Designing a nanobody against glutaredoxin

A tyrosine on a short strand of glutaredoxin presents an aromatic ring, a hydroxyl group and backbone that can form hydrogen bonds. Around it lie hydrophobic side chains, a histidine and an acidic loop. This is the site our nanobody faces.

Target sequence: MKVEIYGIPENVHKCYGCIEAQKLLKEKGIEYVFYPVLKEAKNDLGFEYDRPRIQELAKRARQRSLAFQYPRIFVDEKLIGGYLQLKQLIGD

Starting nanobody: QVQLVESGGALVQPGGSLRLSCAASGFTIRNIIVRWYRQAPGKEREWVAGMLTIIGRTSYEDSVKGRFTISRDDARNTVYLQMNSLKPEDTAVYYCNVEGAYEYWGQGTQVTVSS

Backbone model:
């Protein structure tokens, strides 16, 4: 099982779904990769979107808009959704 | 279709107020970076205000702090710029800009502050 999470890093914002998805995967002993979609930047807000990363997410999700809910979770290259979908897949 | 449409620009007397709107369609404003810029005749476009919508963090250019407020209405998918205590030097075309996977600009709305 290969799990990838696109999400909001905790240094930007405590994203509940991002935190709970990682917590659940750790509890189940499932390895995963976390791809932060925002990074630190020298600008008025201190952050910017990692444009290559969210462009790749858009391609993988077959979505042209900026309307991502986070987290976006892939299991074996398939988009399953967010935390609730991961919980349904692997939860108790 | 992704689209940004600014509105609310008008002719107003010094000391007056206006609220600009930036209505988004084709995407949600909940997880974006939105900025207002303005361009006066003969000048370069300048940054005015910004918001990282996921955390509600805002930023303002020094000359508008305390007078301008950026806000949003998620239900209407619209970002606002409330402009109070307007001065002649605020005269410009105001643009909203959205940063994400792609960069989007509106076409602008004219604000004129004159007696």
């Amino acid at each position: 099982m290969k799990v990838e999470i696109y999400g909001i890093p905790e240094n930007v914002h405590k994203c509940y779904g991002c935190i709970e998805a990682q917590k659940l995967l750790k509890e189940k002993g499932i390895e995963y990769v976390f791809y932060p979609v925002l990074k630190e930047a020298k600008n008025d807000l201190g952050f910017e979107y990692d444009r290559p990363r969210i462009q790749e997410l858009a391609k993988r999700a077959r979505q042209r808009s900026l309307a991502f809910q986070y987290p976006r979770i892939f299991v074996d290259e398939k988009l399953i959704g967010g935390y609730l979908q991961l919980k349904q897949l692997i939860g108790d | 279709q992704v689209q940004l449409v600014e509105s609310g620009g008008a002719l107003v007397q010094p000391g007056g107020s206006l609220r600009l709107s930036c209505a988004a369609s084709g995407f949600t404003i909940r997880n974006i970076i939105v900025r207002w810029y303005r361009q006066a005749p003969g000048k370069e476009r300048e940054w005015v205000a910004g918001m990282l919508t996921i955390i509600g963090r805002t930023s303002y250019e020094d000359s508008v702090k305390g007078r301008f407020t950026i806000s949003r209405d998620d239900a209407r998918n619209t970002v606002y710029l409330q402009m109070n205590s307007l001065k002649p030097e605020d005269t410009a075309v105001y643009y909203c800009n959205v940063e994400g996977a792609y960069e989007y600009w509106g076409q602008g709305t004219q604000v004129t502050v004159s007696s």

Every structure here is a model, and every gain, loss or lack of effect is a computational estimate, not a measurement. Numbering runs sequentially along each chain and follows no antibody scheme. Each design makes substitutions in the baseline, the best nanobody so far, and is compared with it.

Problem: Arg35 in the nanobody's CDR1 forms a salt bridge with target Asp44. What happens with Arg35 to Asn?

Solution: Predicted affinity decreases sharply, and the model finds no reliable pose. Asparagine is shorter and neutral, so losing the charge pair is the likely cause.

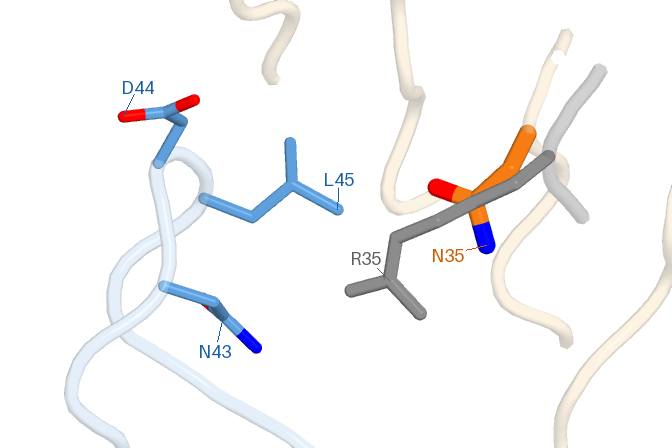
Arg35 to Asn near target Asp44, with the old side chain gray, the new one orange and target residues blue. Dashes in these pictures mark polar contacts in a single prediction; some don't hold up in repeat predictions, and the text doesn't count them.

Problem: Ile33 in CDR1 rests against target Glu48 and Tyr49. How does Ile33 to Pro fare?

Solution: It is predicted to destabilize the complex greatly, leaving the pose uncertain. Proline offers less hydrophobic reach and constrains the backbone, and either could spoil the fit.

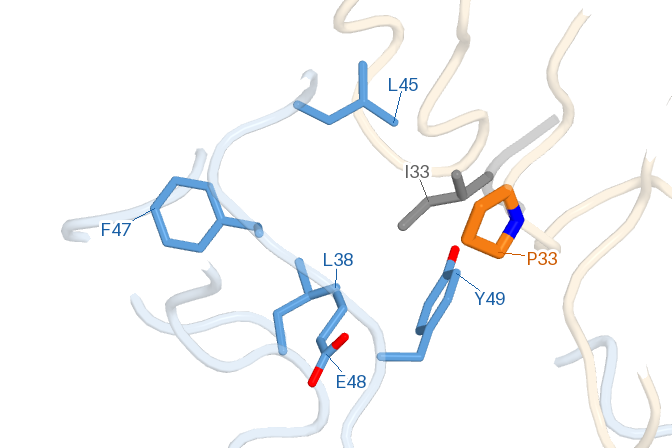
Ile33 to Pro near target Phe47, Glu48 and Tyr49.

Problem: Asn31 in CDR1 hydrogen-bonds to the backbone of target Phe68 and, through its own backbone, to target Tyr49. Tyr102 in CDR3 grazes target Arg51, Gln55, Arg64 and Leu66. What does Asn31 to Gly with Tyr102 to Met do?

Solution: Predicted affinity decreases. Gly31 keeps the backbone bond but loses the link to Phe68, Met102 only brushes Leu66, and neighboring contacts rearrange. The lost bond may matter, but the substitutions cannot be judged separately.

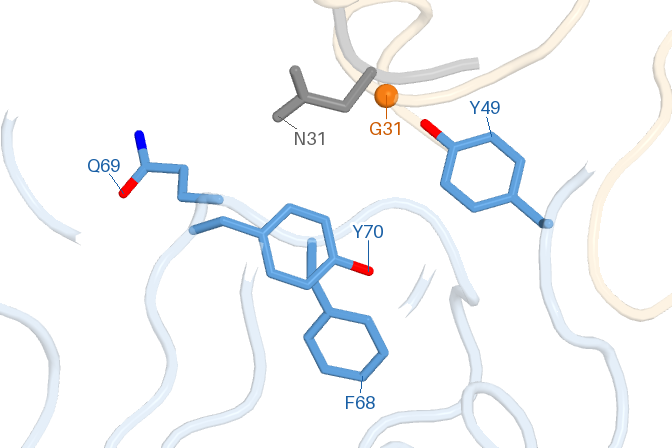
Asn31 to Gly near target Tyr49, Phe68 and Tyr70.

Problem: What about Asn31 to Leu alone, at that same contact with target Tyr49 and Phe68?

Solution: This is predicted to destabilize the complex. Leu31 packs against target Tyr70, but both hydrogen bonds disappear, as do other nanobody contacts with target Gln55 and Leu66. Hydrophobic packing seems a poor replacement for the amide.

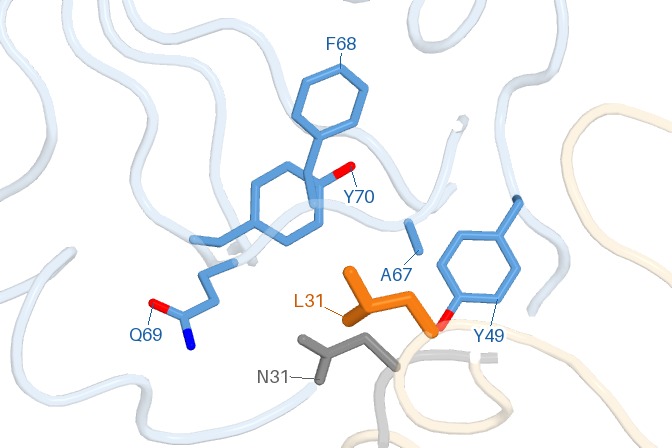
Asn31 to Leu near target Tyr49, Phe68 and Tyr70.

Problem: Ser59 in CDR2 sits against target Asp44 and hydrogen-bonds to it. What is the effect of Ser59 to Thr?

Solution: Predicted affinity decreases, and no dependable pose emerges. Threonine keeps the hydroxyl, so its extra methyl group may crowd the aspartate or misdirect the bond.

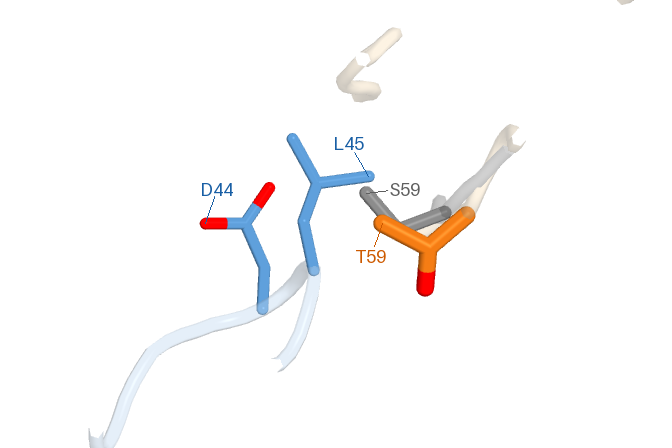
Ser59 to Thr beside target Asp44 and Leu45.

Problem: How does Ser59 to Phe compare with the serine's hydrogen bond to target Asp44?

Solution: The predicted destabilization is large, again with an unresolved pose. Phenylalanine adds bulk and removes the hydroxyl. Both substitutions suggest a tight, polar spot.

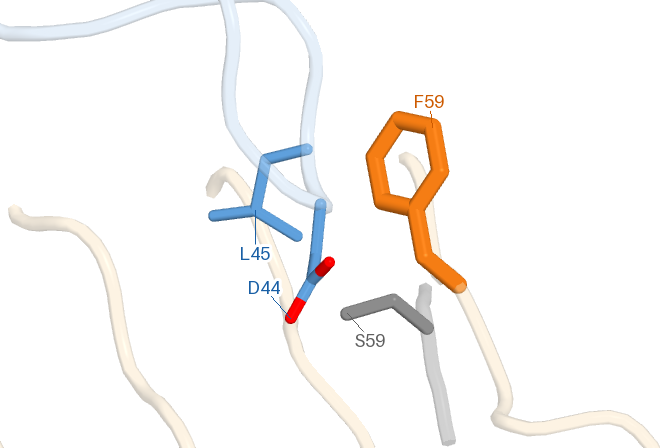
Ser59 to Phe beside target Asp44 and Leu45.

Problem: Arg30 in CDR1 has no steady contact with the target, while Leu52 in CDR2 leans on target Phe47. What follows from Arg30 to Ser with Leu52 to Asp?

Solution: Predicted affinity increases greatly, and this becomes the baseline. The pose shifts. Asp52 packs against Phe47 and target Tyr49 and hydrogen-bonds to the tyrosine, while Ser30 grazes target Ala67. Nanobody Asn31 trades its earlier hydrogen bonds for a backbone bond to target Arg51. The bond to Tyr49 is a plausible contributor, though this design cannot apportion credit.

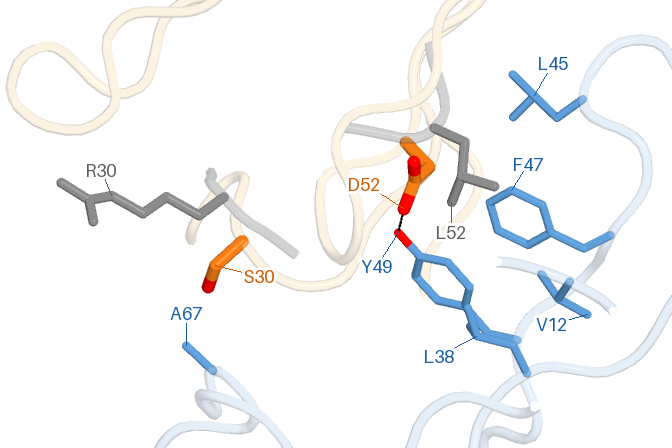
Leu52 to Asp and Arg30 to Ser near target Phe47, Tyr49 and Ala67.

Problem: Ile55 in CDR2 now touches target Ile8, His13, Leu38 and Phe47. What does Ile55 to Val do?

Solution: It lowers predicted affinity. Valine, a carbon smaller, keeps the other contacts but misses Leu38, so it probably fills this patch less completely.

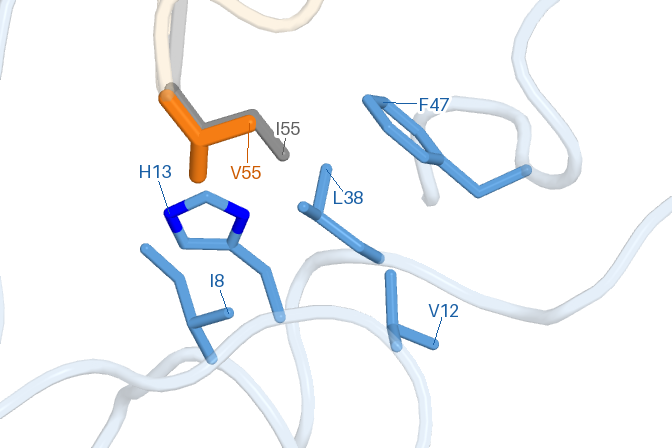
Ile55 to Val among target Ile8, His13, Leu38 and Phe47.

Problem: The nanobody's Ile54, in CDR2, packs against target Tyr49 and Tyr70 and makes a backbone hydrogen bond to Tyr49. How does Ile54 to Leu fare?

Solution: It is predicted to stabilize the complex and joins the baseline. Leu54 lacks that backbone bond but keeps both tyrosines and reaches target Ile8 and Leu38. Branching farther from the backbone apparently suits this hydrophobic pocket. Nanobody Asn31 also regains its bond to target Phe68 while losing the one to Arg51.

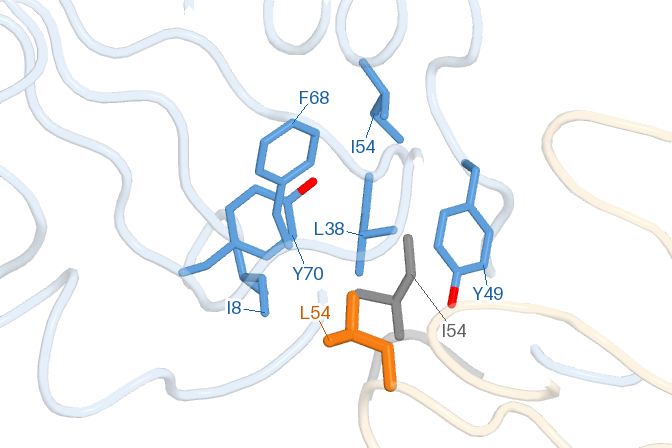
Nanobody Ile54 to Leu among target Ile8, Leu38, Tyr49 and Tyr70.

Problem: In this baseline, Ile55 contacts target His13 and Phe47. What happens with Ile55 to Thr?

Solution: Predicted affinity falls steeply. Thr55 retains only His13, and neighboring Leu54 loses target Leu38. Threonine is about valine's size but polar, which probably suits the greasy surface even less.

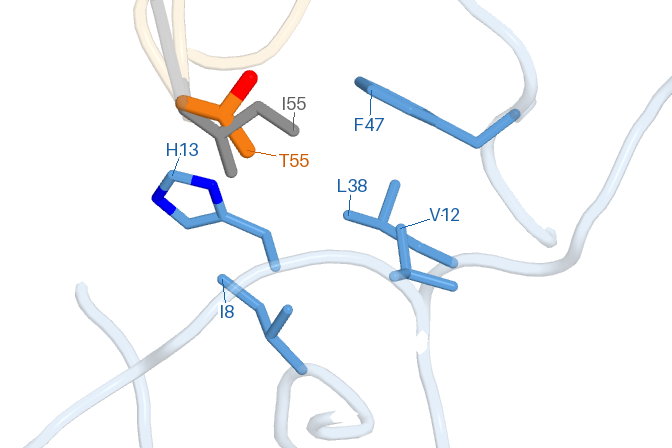
Ile55 to Thr near target His13, Leu38 and Phe47.

Problem: Asp52 packs against target Phe47 and Tyr49 and hydrogen-bonds to the latter. What does the reversal, Asp52 to Leu, show?

Solution: It is predicted to destabilize the complex strongly. Leu52 touches both rings and target Leu38 but cannot form the side-chain hydrogen bond. This isolates position 52 and suggests that the polar contact outweighs added packing.

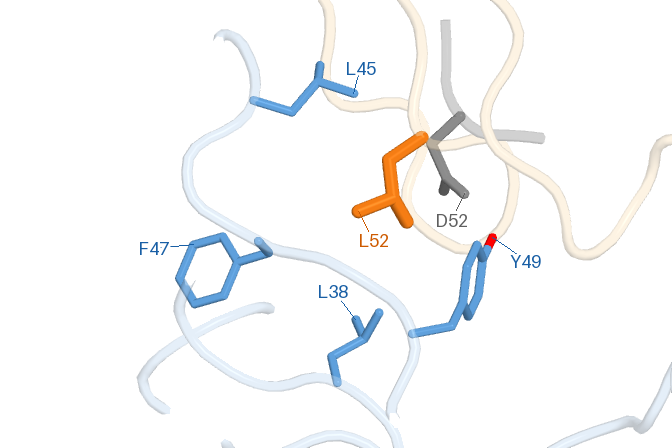
Asp52 to Leu near target Leu38, Phe47 and Tyr49.

Problem: Asp52 to Glu lengthens the acid facing target Phe47 and Tyr49. What is the result?

Solution: Predicted affinity decreases. Glu52 makes the same contacts, including the hydrogen bond, so these do not explain the loss. The longer chain may be costlier to hold in place.

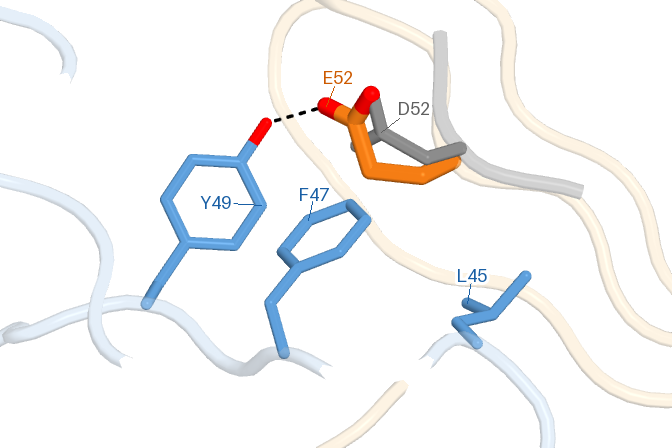
Asp52 to Glu near target Phe47 and Tyr49.

Problem: Leu54 nestles among target Ile8, Leu38, Tyr49 and Tyr70. How does the pocket respond to Leu54 to Trp?

Solution: The model predicts a much less stable complex and cannot settle on a pose. The indole ring is probably too large.

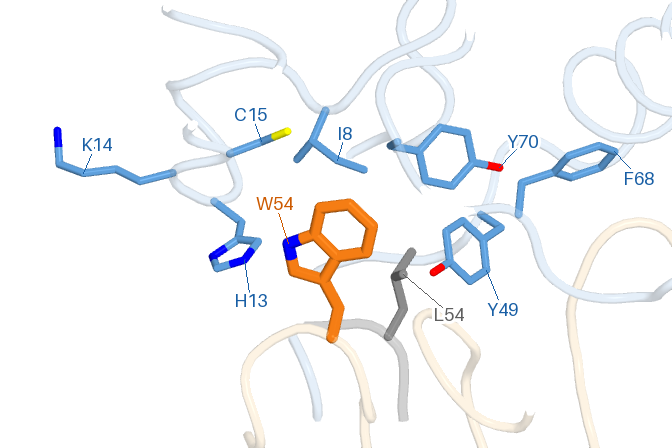
Leu54 to Trp near target Ile8, Tyr49 and Tyr70.

Problem: Asn31 now lies against target Ala67 and bonds to the backbone of target Phe68. What does Asn31 to Asp do?

Solution: Predicted affinity drops markedly. Asp31 keeps both contacts and adds packing on target Tyr49 and a backbone bond to target Arg51, although nanobody Ile32 loses its backbone bond to Tyr49. The contacts offer no clear explanation, but partly burying a charge may be costly.

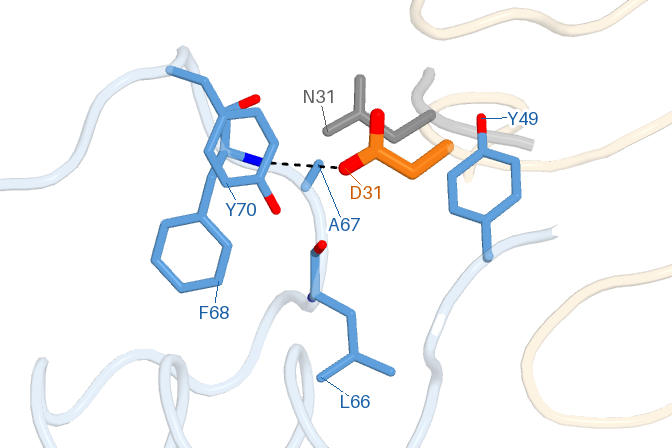
Asn31 to Asp near target Tyr49, Ala67 and Phe68.

Problem: What does Leu54 to Ser do in the pocket of target Ile8, Leu38, Tyr49 and Tyr70?

Solution: It is predicted to destabilize the complex severely, with no trustworthy pose. A small polar side chain likely leaves the hydrophobic pocket unfilled.

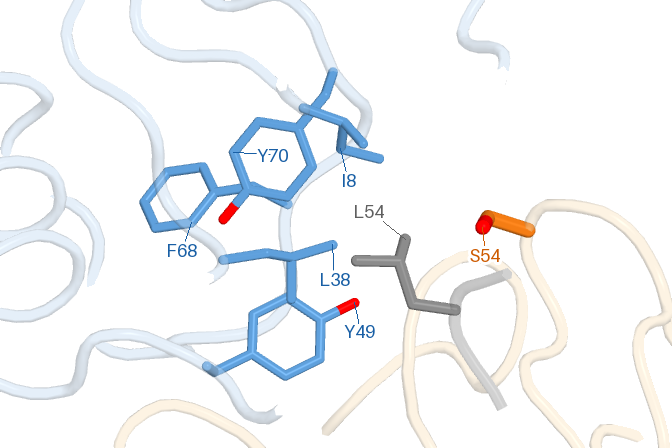
Leu54 to Ser among target Ile8, Leu38, Tyr49 and Tyr70.

Problem: Ile33 now packs against target Leu45 and Tyr49, and Ile55 against target His13 and Phe47. How does Ile33 to Met with Ile55 to His fare?

Solution: Predicted affinity decreases greatly, and the pose is uncertain. Flexible methionine and polar histidine could each disturb the packing, and neither can be singled out.

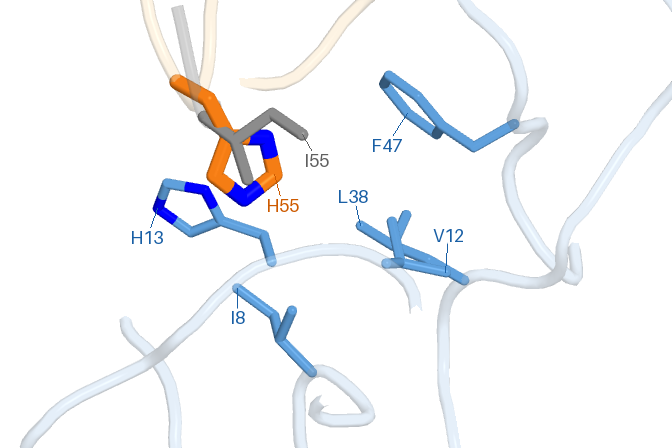
Ile55 to His near target His13 and Phe47, with the variant laid onto the baseline's pose.

Problem: Ser30 in CDR1 only brushes target Ala67. What is the effect of Ser30 to Leu?

Solution: It is predicted to stabilize the complex and is carried forward. Leu30 also just grazes Ala67, so direct contact does not explain the gain. Nanobody Ile33 picks up target Phe47, while nanobody Gly100 loses a backbone bond to target Arg51, suggesting that the loops settle differently.

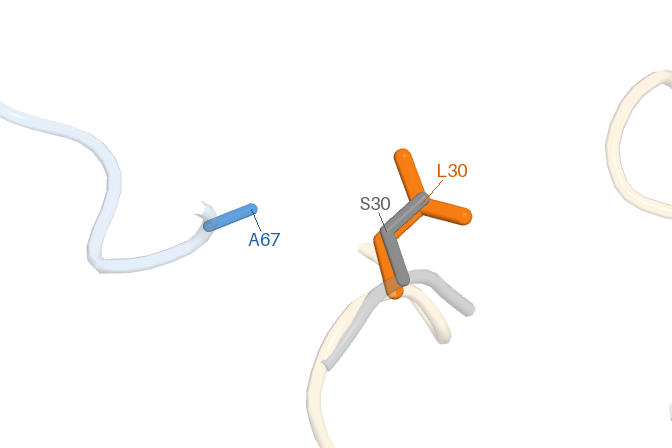
Ser30 to Leu near target Ala67.

Problem: Ile33 now lies across target Leu45, Phe47 and Tyr49. What happens with Ile33 to Asp?

Solution: A large decrease in affinity is predicted, without a reliable pose. Aspartate would bring charge to a hydrophobic surface near the target's acidic Glu48. As with proline, isoleucine's packing is probably lost.

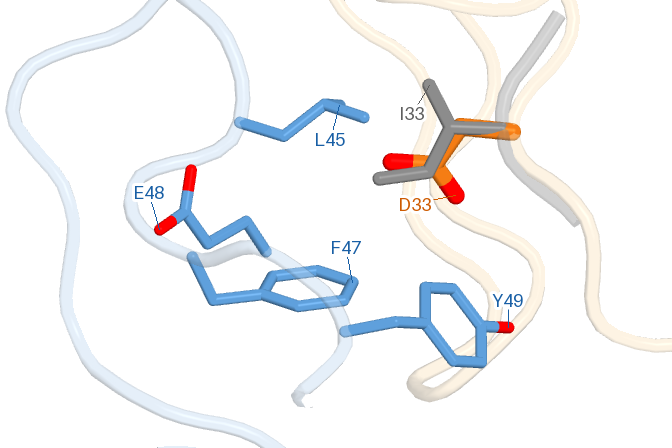
Ile33 to Asp near target Leu45, Phe47, Glu48 and Tyr49, with the variant laid onto the baseline's pose.

Problem: Ile55 still rests on target His13 and Phe47. What does Ile55 to Tyr do?

Solution: It is predicted to destabilize the complex substantially. Tyr55 touches His13 and target Ile8 but leaves Phe47. Nanobody Leu54 loses Ile8 and Leu38, and Asp52 no longer packs on target Tyr49. The ring seems to displace its neighbors.

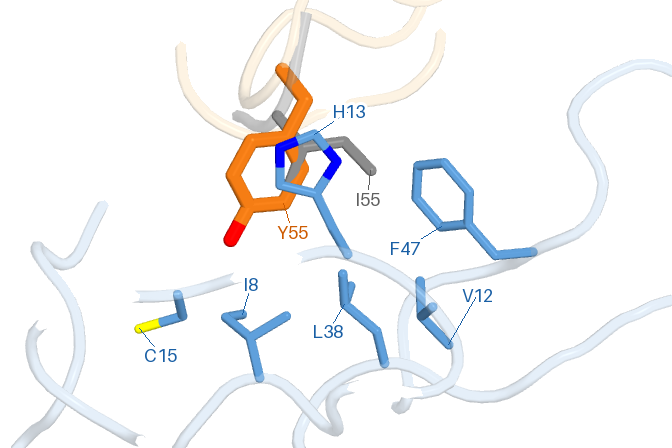
Ile55 to Tyr among target Ile8, His13, Leu38 and Phe47.

The best design overall carries Arg30 to Leu (by way of serine), Leu52 to Asp and Ile54 to Leu. Its predicted affinity is far higher than that of the starting nanobody, and its interface is modelled with confidence.

Final nanobody: QVQLVESGGALVQPGGSLRLSCAASGFTILNIIVRWYRQAPGKEREWVAGMDTLIGRTSYEDSVKGRFTISRDDARNTVYLQMNSLKPEDTAVYYCNVEGAYEYWGQGTQVTVSS

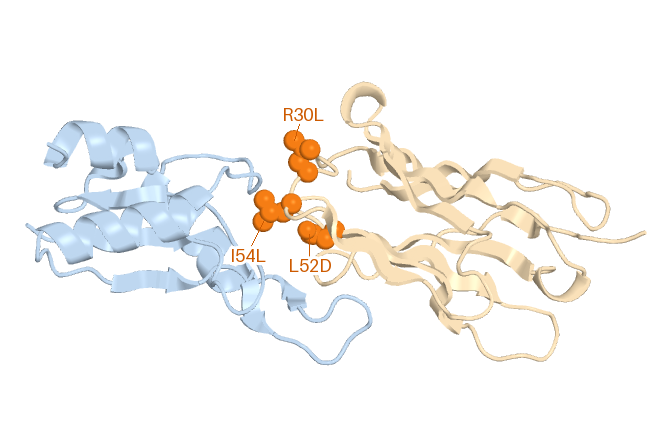
The final complex, with the target pale blue, the nanobody pale orange and side chains that differ from the start as orange spheres.

What does this target want from a binder? The predictions favor medium-sized aliphatic side chains around its Tyr49 and Phe47: Ile33 across both rings, Leu54 in the pocket with target Ile8, Leu38 and Tyr70, and Ile55 against Phe47 and target His13. Polar replacements fare poorly at all three positions, as do bulky rings at 54 and 55 and proline at 33. At the edge, leucine is favored over serine at 30, for unclear reasons.

The predictions also favor closely fitted polar partners: the short acid Asp52 for target Tyr49, neutral Asn31 for the backbone of target Phe68, and Arg35 with little Ser59 for target Asp44. Nanobody Trp47 packs on Asp44 and Arg57 bonds to the backbones of target Val12 and Leu45, though neither is tested. By these estimates, a designer should avoid trading the polar contacts for hydrophobic bulk, removing the charge at 35, adding an acid at 31, or enlarging the side chain at 52 or 59.